# A Nanobody on a Helical Face of Alba: Substitutions at the Interface

The binder covers a helical face of its target, a patch where greasy side chains sit among a few charged ones. The target is the DNA/RNA-binding protein Alba from Thermoprotei, and the binder is a nanobody, a single antibody domain that reaches out with three loops, CDR1, CDR2 and CDR3. Every structure and every outcome below is computed, with binding judged by a model and not measured at the bench. Residues are numbered sequentially along each chain as shown.

Target, Alba: MSMEESRITIGNKPILDYIVSIAILFNQGVKRIVIRGKGDNISKAVAVYNAIKERMGDAVKLSDVRIGSENRKGKLTSFIEIVIERIM

Starting nanobody: QVQLVESGGGLVQAGDSLTLSCAASGRTSGVVQVGWFRQHPGKEREFVASILLIFDETYYADSVKGRFTISRDDVKNMVYLQMNSLKPEDTAVYYCAARSYDPSTGSLPPYSYWGQGTQVTVSS

Co-folded model of the target and the binder:
Amino acid sequence: MSMEESRITIGNKPILDYIVSIAILFNQGVKRIVIRGKGDNISKAVAVYNAIKERMGDAVKLSDVRIGSENRKGKLTSFIEIVIERIM
Amino acid sequence: QVQLVESGGGLVQAGDSLTLSCAASGRTSGVVQVGWFRQHPGKEREFVASILLIFDETYYADSVKGRFTISRDDVKNMVYLQMNSLKPEDTAVYYCAARSYDPSTGSLPPYSYWGQGTQVTVSS
């Protein structure tokens, strides 16, 4: 596990499970977390970010948002990456 | 890896209060959520209350909101369910359950550790 950055890819698990995983990673000393959502999971990635920000407030900073598309077997799939950092 | 033992059940009258305790032992450092569930005779187990330890957040079934309070004591590895204004429909076996983060797989499975249950009986 990298102490500098970790990635959470949003899938079918409940939002609560993702926010618990993010909190555990921060408590283990990870400094930066990338929340990644693709296709139908883009809105869920934003919801996970909102849920973390609601709970952690000023302890977490939104440092970047990346949007784009990936080509997989000739199909473009949209994505979002939401980068958050632990502040103390 | 985590053992849970409930205590504090018993027979009380409607309107009374009762406190259930859940003692956790074993590999408890990974426990992230503790919940109370209950099972009425002939029915499926139903959610009562839970505490998400990392954020100190509590959740309650609608049927117990305002009457029940979940709390914890981290030093003793205890979780409590304070039950006030008890009603005959609260009669059930109450179970403590825990979810533990698995660092070897990086996963948070469903509630997988369960106590033996403690009977609460509320007479009219």
């Amino acid at each position: 596990m990298s102490m500098e950055e970790s990635r959470i890819t949003i899938g079918n698990k409940p939002i609560l499970d993702y926010i618990v995983s993010i909190a555990i990673l921060f408590n283990q000393g990870v400094k930066r977390i990338v929340i990644r959502g693709k296709g139908d999971n883009i809105s869920k990635a934003v919801a996970v970010y909102n849920a973390i920000k609601e709970r952690m407030g000023d302890a977490v900073k939104l440092s970047d948002v990346r949007i784009g598309s990936e080509n997989r077997k000739g199909k473009l799939t949209s994505f979002i990456e939401i980068v958050i950092e632990r502040i103390m | 890896q985590v053992q849970l033992v409930e205590s504090g059940g018993g027979l009380v009258q409607a309107g009374d209060s009762l406190t259930l305790s859940c003692a956790a032992s074993g590999r408890t450092s990974g426990v992230v959520q503790v919940g109370w569930f209950r099972q009425h005779p002939g029915k499926e187990r139903e959610f009562v209350a839970s505490i998400l330890l990392i954020f100190d957040e509590t959740y309650y079934a609608d049927s117990v909101k305002g009457r029940f309070t979940i709390s914890r004591d981290d030093v003793k590895n205890m979780v409590y369910l304070q039950m006030n204004s008890l009603k005959p429909e609260d009669t059930a076996v109450y179970y403590c359950a825990a979810r533990s983060y698995d660092p070897s797989t990086g996963s948070l499975p469903p509630y997988s550790y369960w106590g033996q249950g403690t009977q609460v009986t509320v007479s009219s």

In the starting design, CDR2 does much of the work. Binder I54 lies against target A23, I24 and N27, while F55 covers I19, A23, R55 and M56. Binder E57 forms a salt bridge with target R55, and Y59 hydrogen-bonds to the same arginine. L52 meets V20. From CDR1, V32 touches V20 and I24. From CDR3, R99 pairs with the acidic D17, Y101 rests on I24, and L108 reaches V20. Each mutant below is built from the best design so far and compared with it.

1. The first mutant is I54->E + E57->Y + R99->N. It replaces a CDR2 side chain that lies on target A23, I24 and N27, the CDR2 acid paired with target R55, and the CDR3 arginine paired with target D17. It is this triple substitution that is being evaluated, and the resulting binder is predicted to be a far looser binder of the target than the best design so far, which stays as it was. No reliable placement emerges for the mutant, so its new contacts cannot be read. A likely reason is charge: two salt bridges lose a partner, and an acid enters a nonpolar contact.

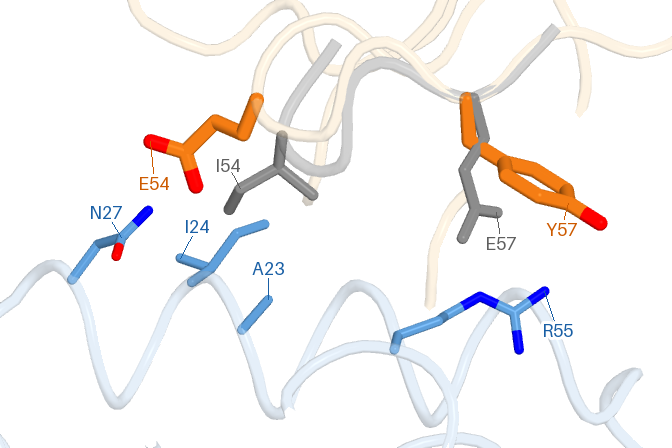
I54->E and E57->Y, with the new side chains in orange laid onto the earlier design's pose, the old ones in gray, and target A23, I24, N27 and R55 in blue. Only one of the repeated predictions is pictured each time, with dashes for its possible hydrogen bonds; the discussion ignores those that don't recur across predictions.

2. The next mutant, I54->V + P103->L + S104->R, trims the same CDR2 isoleucine and changes two CDR3 residues that have no steady contact with the target. Variant I54->V + P103->L + S104->R -> predicted affinity parity, or close to it, and the best design so far is kept. V54 still touches target A23 but no longer I24 or N27. L103 comes only lightly near Q28, and R104 finds no steady partner. Valine is smaller than isoleucine but equally nonpolar, which may be why the change is tolerated.

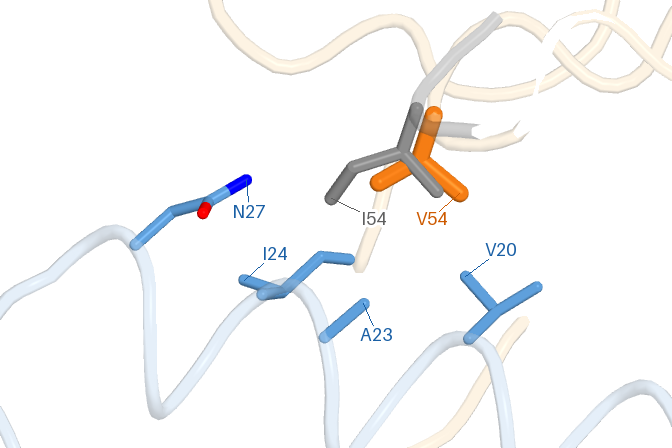
I54->V beside target V20, A23, I24 and N27.

3. D102->N + G106->E + P109->N changes three CDR3 positions, none of which holds a steady contact with the target. For this mutant, the interface with the target is predicted to bind far better, and all three substitutions are carried forward. The backbone of E106 now hydrogen-bonds to target K13 and S21, while N102 and N109 still make no steady contact. Elsewhere, L52 gains L16 and Y101 gains V20, though V32 loses V20. The new hydrogen bonds probably contribute, but the three substitutions cannot be separated.

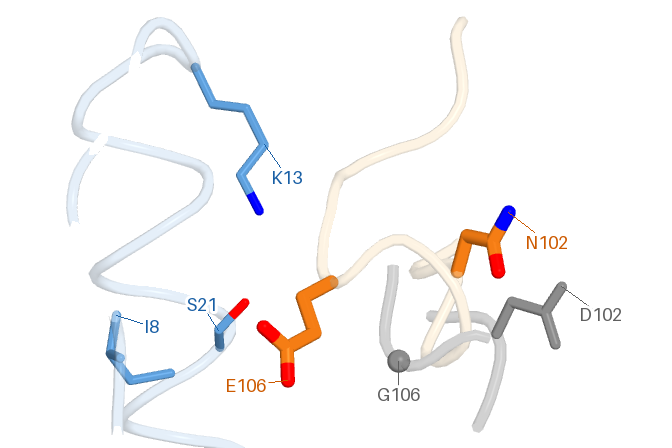
G106->E and D102->N beside target I8, K13 and S21.

4. Q33->E + R99->K + E106->G touches CDR1 once and CDR3 twice. Q33 grazes target L16, R99 now has no steady contact, and E106 holds K13 and S21 through its backbone. Q33->E + R99->K + E106->G — predicted call: worse. The best design so far is retained. G106 keeps both backbone hydrogen bonds, so their loss cannot be the explanation. E33 and K99 make no steady contact, and L52 comes away from L16. That lost nonpolar contact may account for part of the drop.

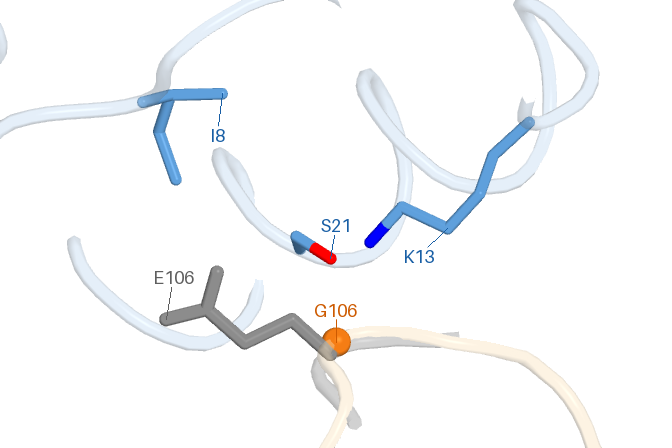
E106->G beside target I8, K13 and S21.

5. L52->V + D56->N + Y59->R falls entirely in CDR2. L52 rests on target L16, D56 has no steady contact, and Y59 only brushes R55. It is this trio that is being evaluated, and the resulting binder is predicted to be a tighter binder of the target than the best design so far. All three substitutions are carried forward. V52 keeps L16, while N56 and R59 make no steady contact. The visible gain is at the unchanged F55, which now also meets V20 and I52. This wider nonpolar contact is a plausible reason, though no single substitution can be credited.

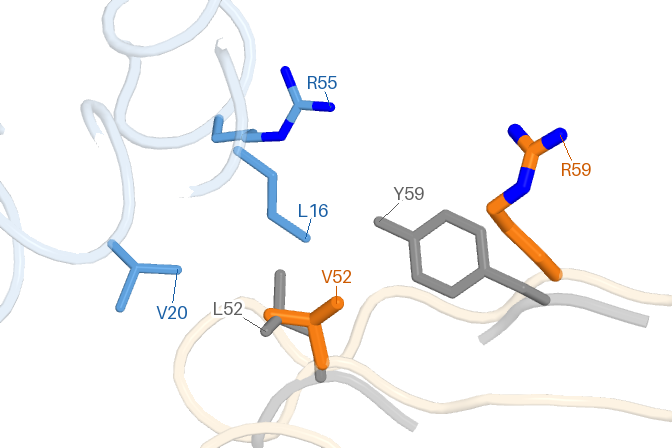
L52->V and Y59->R beside target L16, V20 and R55.

6. Q33->N + V52->E + I54->L changes a CDR1 residue that grazes target L16, the new CDR2 valine on L16, and the isoleucine that now lies on A23 and I24. Variant Q33->N + V52->E + I54->L -> a large predicted affinity loss, so the best design so far stands. The binder shifts on the target. E52 forms a salt bridge with R55, and L54 contacts I19, V20 and A23, but N33 has no steady contact. F55 loses V20 and L108 loses D17. The acid probably suits the nonpolar spot beside L16 poorly, and its new salt bridge does not make up the difference.

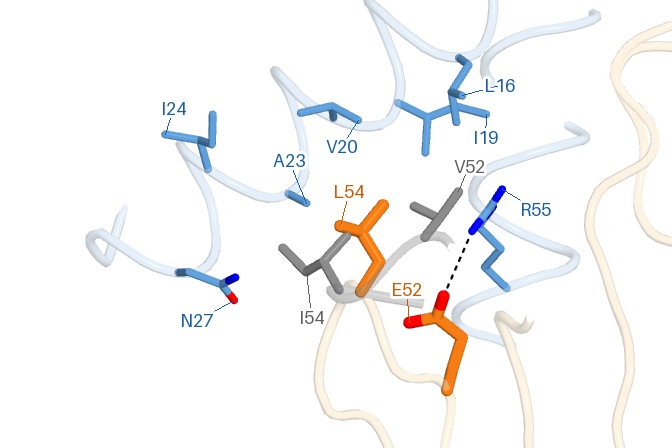
I54->L and V52->E beside target L16, I19, V20, A23, I24, N27 and R55.

7. E57->V + Y101->F + S107->P replaces the acid paired with target R55, a CDR3 tyrosine that touches V20, S21 and I24 and hydrogen-bonds to S21, and a serine lightly touching K13 and D17. For this mutant, the interface with the target is predicted to bind far worse, and the best design so far remains. The computed placement is too uncertain to show new contacts. Valine cannot pair with R55 and phenylalanine lacks the hydroxyl of tyrosine, so lost polar contacts are a reasonable suspicion.

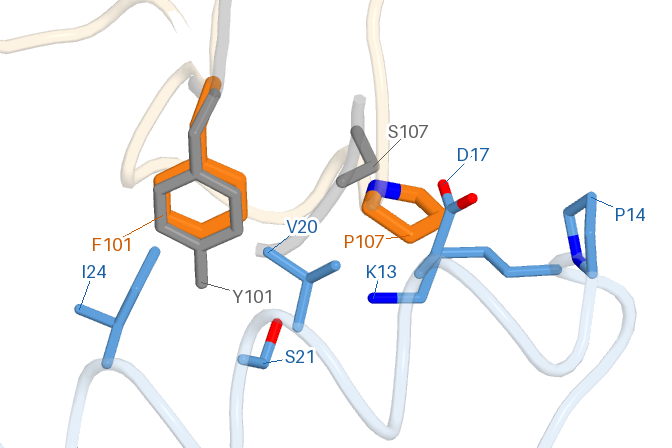
Y101->F and S107->P laid onto the earlier design's pose, beside target K13, P14, D17, V20, S21 and I24.

8. V32->Y + I54->P + E106->P changes one residue in each loop: V32 on target V20, I54 on A23 and I24, and E106 with its backbone hydrogen bonds to K13 and S21. V32->Y + I54->P + E106->P — predicted call: far worse. The best design so far is unchanged. Y32 moves to I24, P54 makes only slight contact with A23, and P106 keeps S21 but loses K13. R99 regains its salt bridge with D17 and S107 gains K13, yet Y101 loses V20 and its hydrogen bond to S21, and T105 loses its backbone bond to K13. Those losses plausibly outweigh the gains.

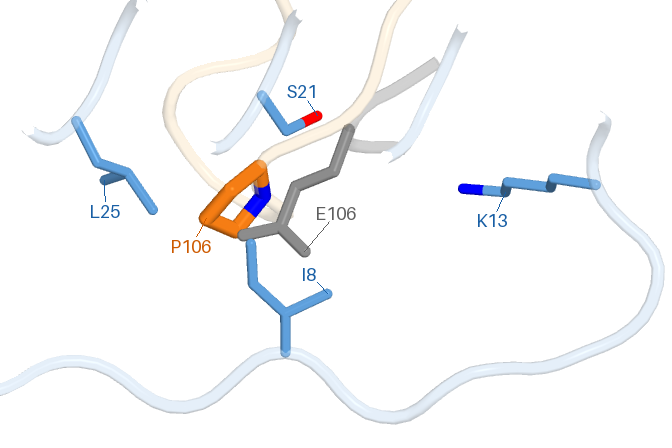
E106->P beside target I8, K13, S21 and L25.

9. I54->M + F55->W + L108->K alters three nonpolar contacts. I54 meets target A23 and I24; F55 spans I19, V20, A23, I52 and R55; L108 touches L16, D17 and V20, with a backbone hydrogen bond to D17. It is this trio that is being evaluated, and the resulting binder is predicted to be a far looser binder of the target than the best design so far, which is kept. No dependable new contacts can be described. Lysine brings a charge to a spot where leucine met L16 and V20, which may be part of the problem.

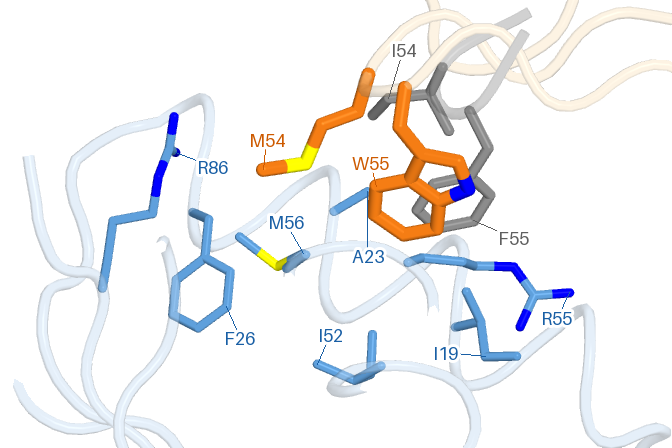
F55->W and I54->M beside target I19, A23, F26, I52, R55, M56 and R86.

10. E57->S + Y101->E + L108->F removes the acid paired with target R55, the tyrosine on V20, S21 and I24, and the leucine on L16, D17 and V20. Variant E57->S + Y101->E + L108->F -> a large predicted affinity loss, and nothing is carried forward. The mutant's placement is unresolved. Serine has no charge to offer R55, a likely contributor, although the other two substitutions may matter as much.

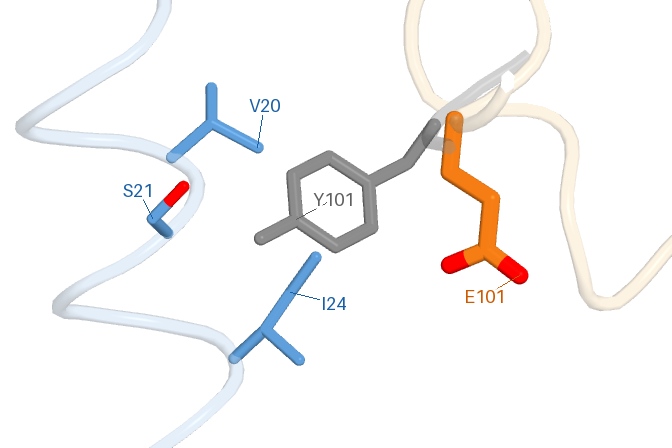
Y101->E laid onto the earlier design's pose, beside target V20, S21 and I24.

11. N56->D + E106->G + N109->P combines two positions without steady contact, 56 and 109, with E106, whose backbone holds target K13 and S21. For this mutant, the interface with the target is predicted to bind far worse, so the best design so far stays. This time G106 loses both backbone hydrogen bonds, and D56 and P109 gain nothing steady. V32 adds I24 and R99 pairs with D17, but F55 loses I52, and Y101 loses V20 and its hydrogen bond to S21. The lost contacts on CDR3 fit the result without showing which substitution causes them.

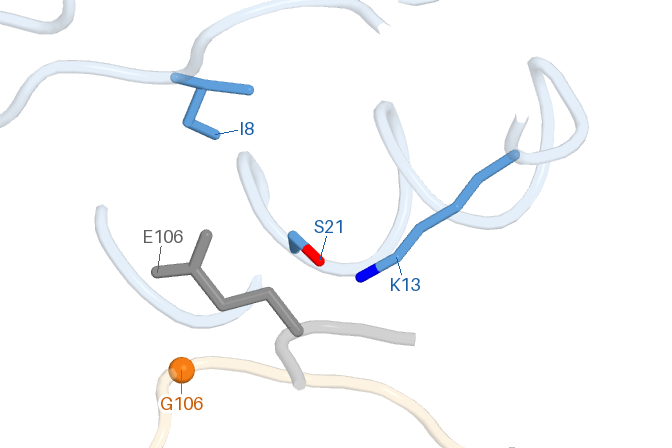
E106->G beside target I8, K13 and S21, in the mutant that also carries N56->D and N109->P.

12. Y101->V + E106->D + S107->P sits wholly in CDR3. Y101 touches target V20, S21 and I24 and hydrogen-bonds to S21, E106 holds K13 and S21 by its backbone, and S107 lightly meets K13 and D17. Y101->V + E106->D + S107->P — predicted call: far worse. The best design so far is retained. The new contacts cannot be read with confidence. Valine has neither the ring nor the hydroxyl of tyrosine, so it probably cannot replace both kinds of contact.

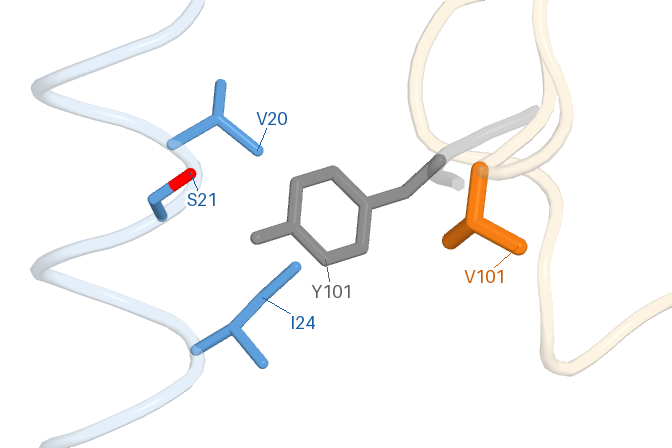
Y101->V laid onto the earlier design's pose, beside target V20, S21 and I24.

13. I54->R + R99->N + T105->S replaces the isoleucine on target A23 and I24, an arginine that lightly touches L16, and a threonine whose backbone hydrogen-bonds to K13. It is this trio that is being evaluated, and the resulting binder is predicted to be a far looser binder of the target than the best design so far, which is unchanged. Again no trustworthy placement is available. Arginine carries a charge into a nonpolar contact, the likeliest of several possible faults.

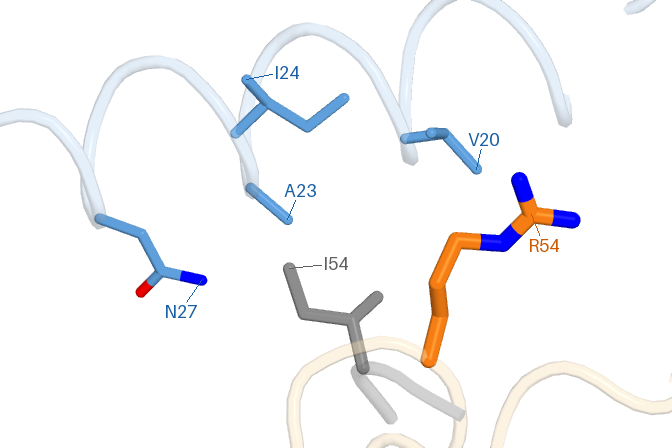
I54->R beside target V20, A23, I24 and N27.

14. T105->Y + E106->V + S107->R changes three neighbors in CDR3. The backbones of T105 and E106 hydrogen-bond to target K13, E106 also holds S21, and S107 lightly touches K13 and D17. Variant T105->Y + E106->V + S107->R -> a large predicted affinity loss, and the best design so far stands. Y105 and V106 keep their backbone bonds to K13, but V106 loses S21 and Y101 loses V20. R107 lies close to K13, and repulsion between these two positive charges is a probable cost.

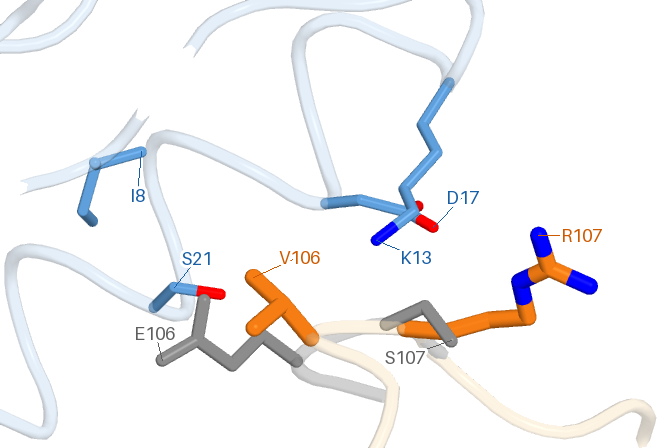
E106->V and S107->R beside target I8, K13, D17 and S21.

15. F55->V + R99->L + L108->S changes the broad CDR2 contact with target I19, V20, A23, I52 and R55, the light touch on L16, and the leucine on L16, D17 and V20. For this mutant, the interface with the target is predicted to bind far worse, and the best design so far is kept. Its contacts remain unresolved. Valine is much smaller than phenylalanine and probably cannot cover the same area.

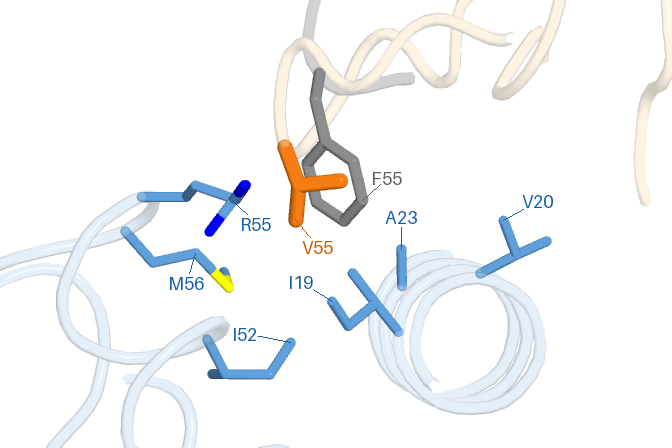
F55->V beside target I19, V20, A23, I52, R55 and M56.

16. I54->V + R99->Y + L108->G again trims the isoleucine on target A23 and I24, and also replaces the arginine near L16 and the leucine on L16, D17 and V20. I54->V + R99->Y + L108->G — predicted call: far worse. Nothing is carried forward. No new contacts can be assigned. I54->V was tolerated earlier, in a different background and company, so suspicion leans toward the others; glycine has no side chain with which to replace leucine.

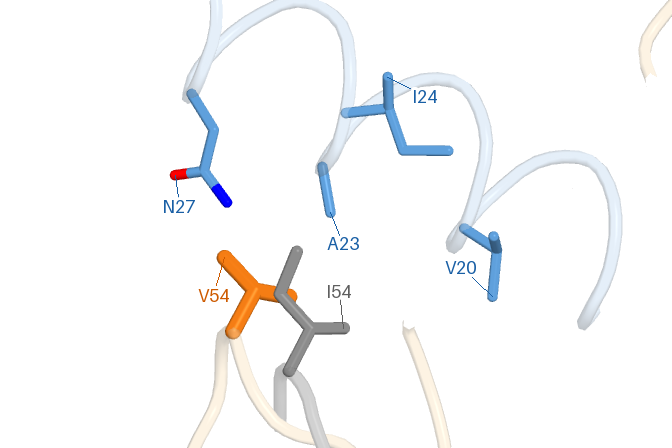
I54->V beside target V20, A23, I24 and N27, in the mutant that also carries R99->Y and L108->G.

17. V52->I + R99->S + E106->Q makes one change in CDR2 and two in CDR3. V52 lies on target L16, R99 lightly touches L16, and the E106 backbone holds K13 and S21. It is this trio that is being evaluated, and the resulting binder is predicted to be a far looser binder of the target than the best design so far, which stays. I52 keeps L16 and Q106 keeps both backbone bonds, while S99 has no steady contact. F55 loses V20, and Y101 loses V20 and its hydrogen bond to S21. These indirect losses fit the drop, but the contacts do not show what sets them off.

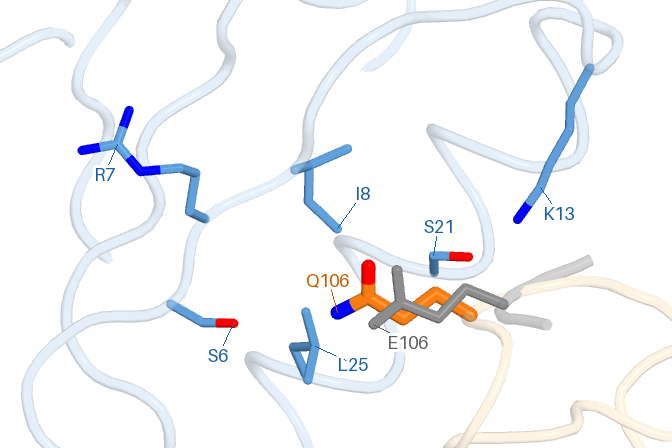
E106->Q beside target S6, R7, I8, K13, S21 and L25.

18. V52->I + F55->S + Y101->K changes the valine on target L16, the phenylalanine spanning I19, V20, A23, I52 and R55, and the tyrosine on V20, S21 and I24. Variant V52->I + F55->S + Y101->K -> a large predicted affinity loss, and the best design so far is unchanged. The mutant has no well-defined placement. Serine is small and polar, and so probably a poor stand-in for phenylalanine on a nonpolar surface.

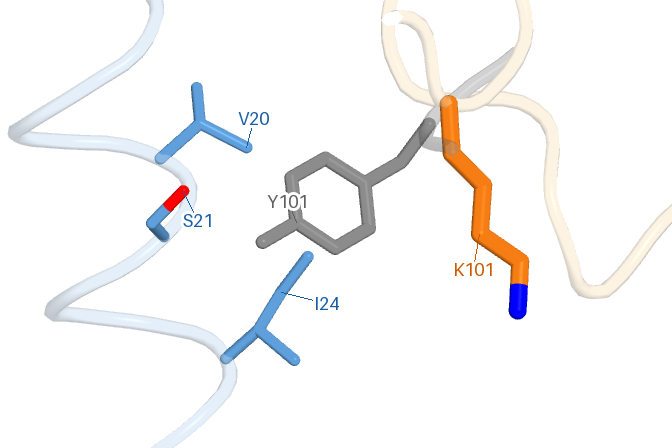
Y101->K laid onto the earlier design's pose, beside target V20, S21 and I24.

The overall best is therefore the design that joins D102->N + G106->E + P109->N with L52->V + D56->N + Y59->R. It is predicted to bind far better than the starting nanobody.

Final nanobody: QVQLVESGGGLVQAGDSLTLSCAASGRTSGVVQVGWFRQHPGKEREFVASIVLIFNETRYADSVKGRFTISRDDVKNMVYLQMNSLKPEDTAVYYCAARSYNPSTESLNPYSYWGQGTQVTVSS

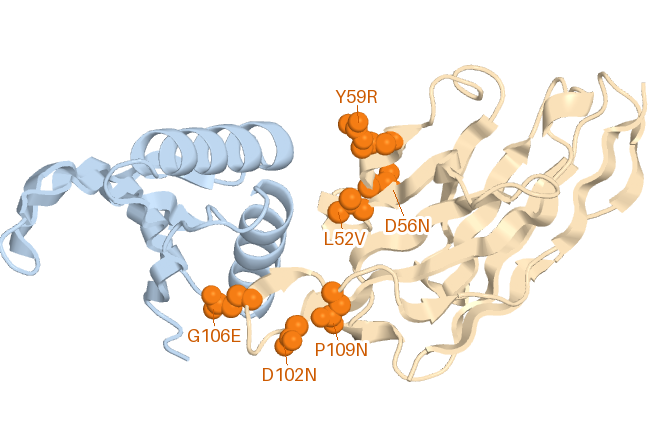
The whole final complex, with the target in pale blue, the binder in pale orange, and the side chains that differ from the start as orange spheres.

What does this target want from a binder? The predictions favor a nonpolar core in CDR2, with a small side chain such as valine at 52 against target L16, isoleucine at 54 against A23 and I24, and phenylalanine at 55 across I19, V20, A23, I52 and R55. Valine at 54 was tolerated once. They also favor an acid at 57 to pair with R55. In CDR3 they favor tyrosine at 101, which combines a ring with a hydrogen bond to S21, and leucine at 108 near L16 and V20. The backbone around 105 and 106 should be free to reach K13 and S21. Glutamate is the best residue found at 106, though glycine, valine and glutamine could each keep at least one of those bonds in a weaker mutant.

The predictions advise against charges at 52, 54, 101 and 108, against losing the acid at 57, and against a positive charge at 107 near K13. A salt bridge from R99 to D17 is no guarantee, since it appears in weaker designs and is absent from the best. These lessons stay provisional: substitutions always came in threes, so no position was tested alone.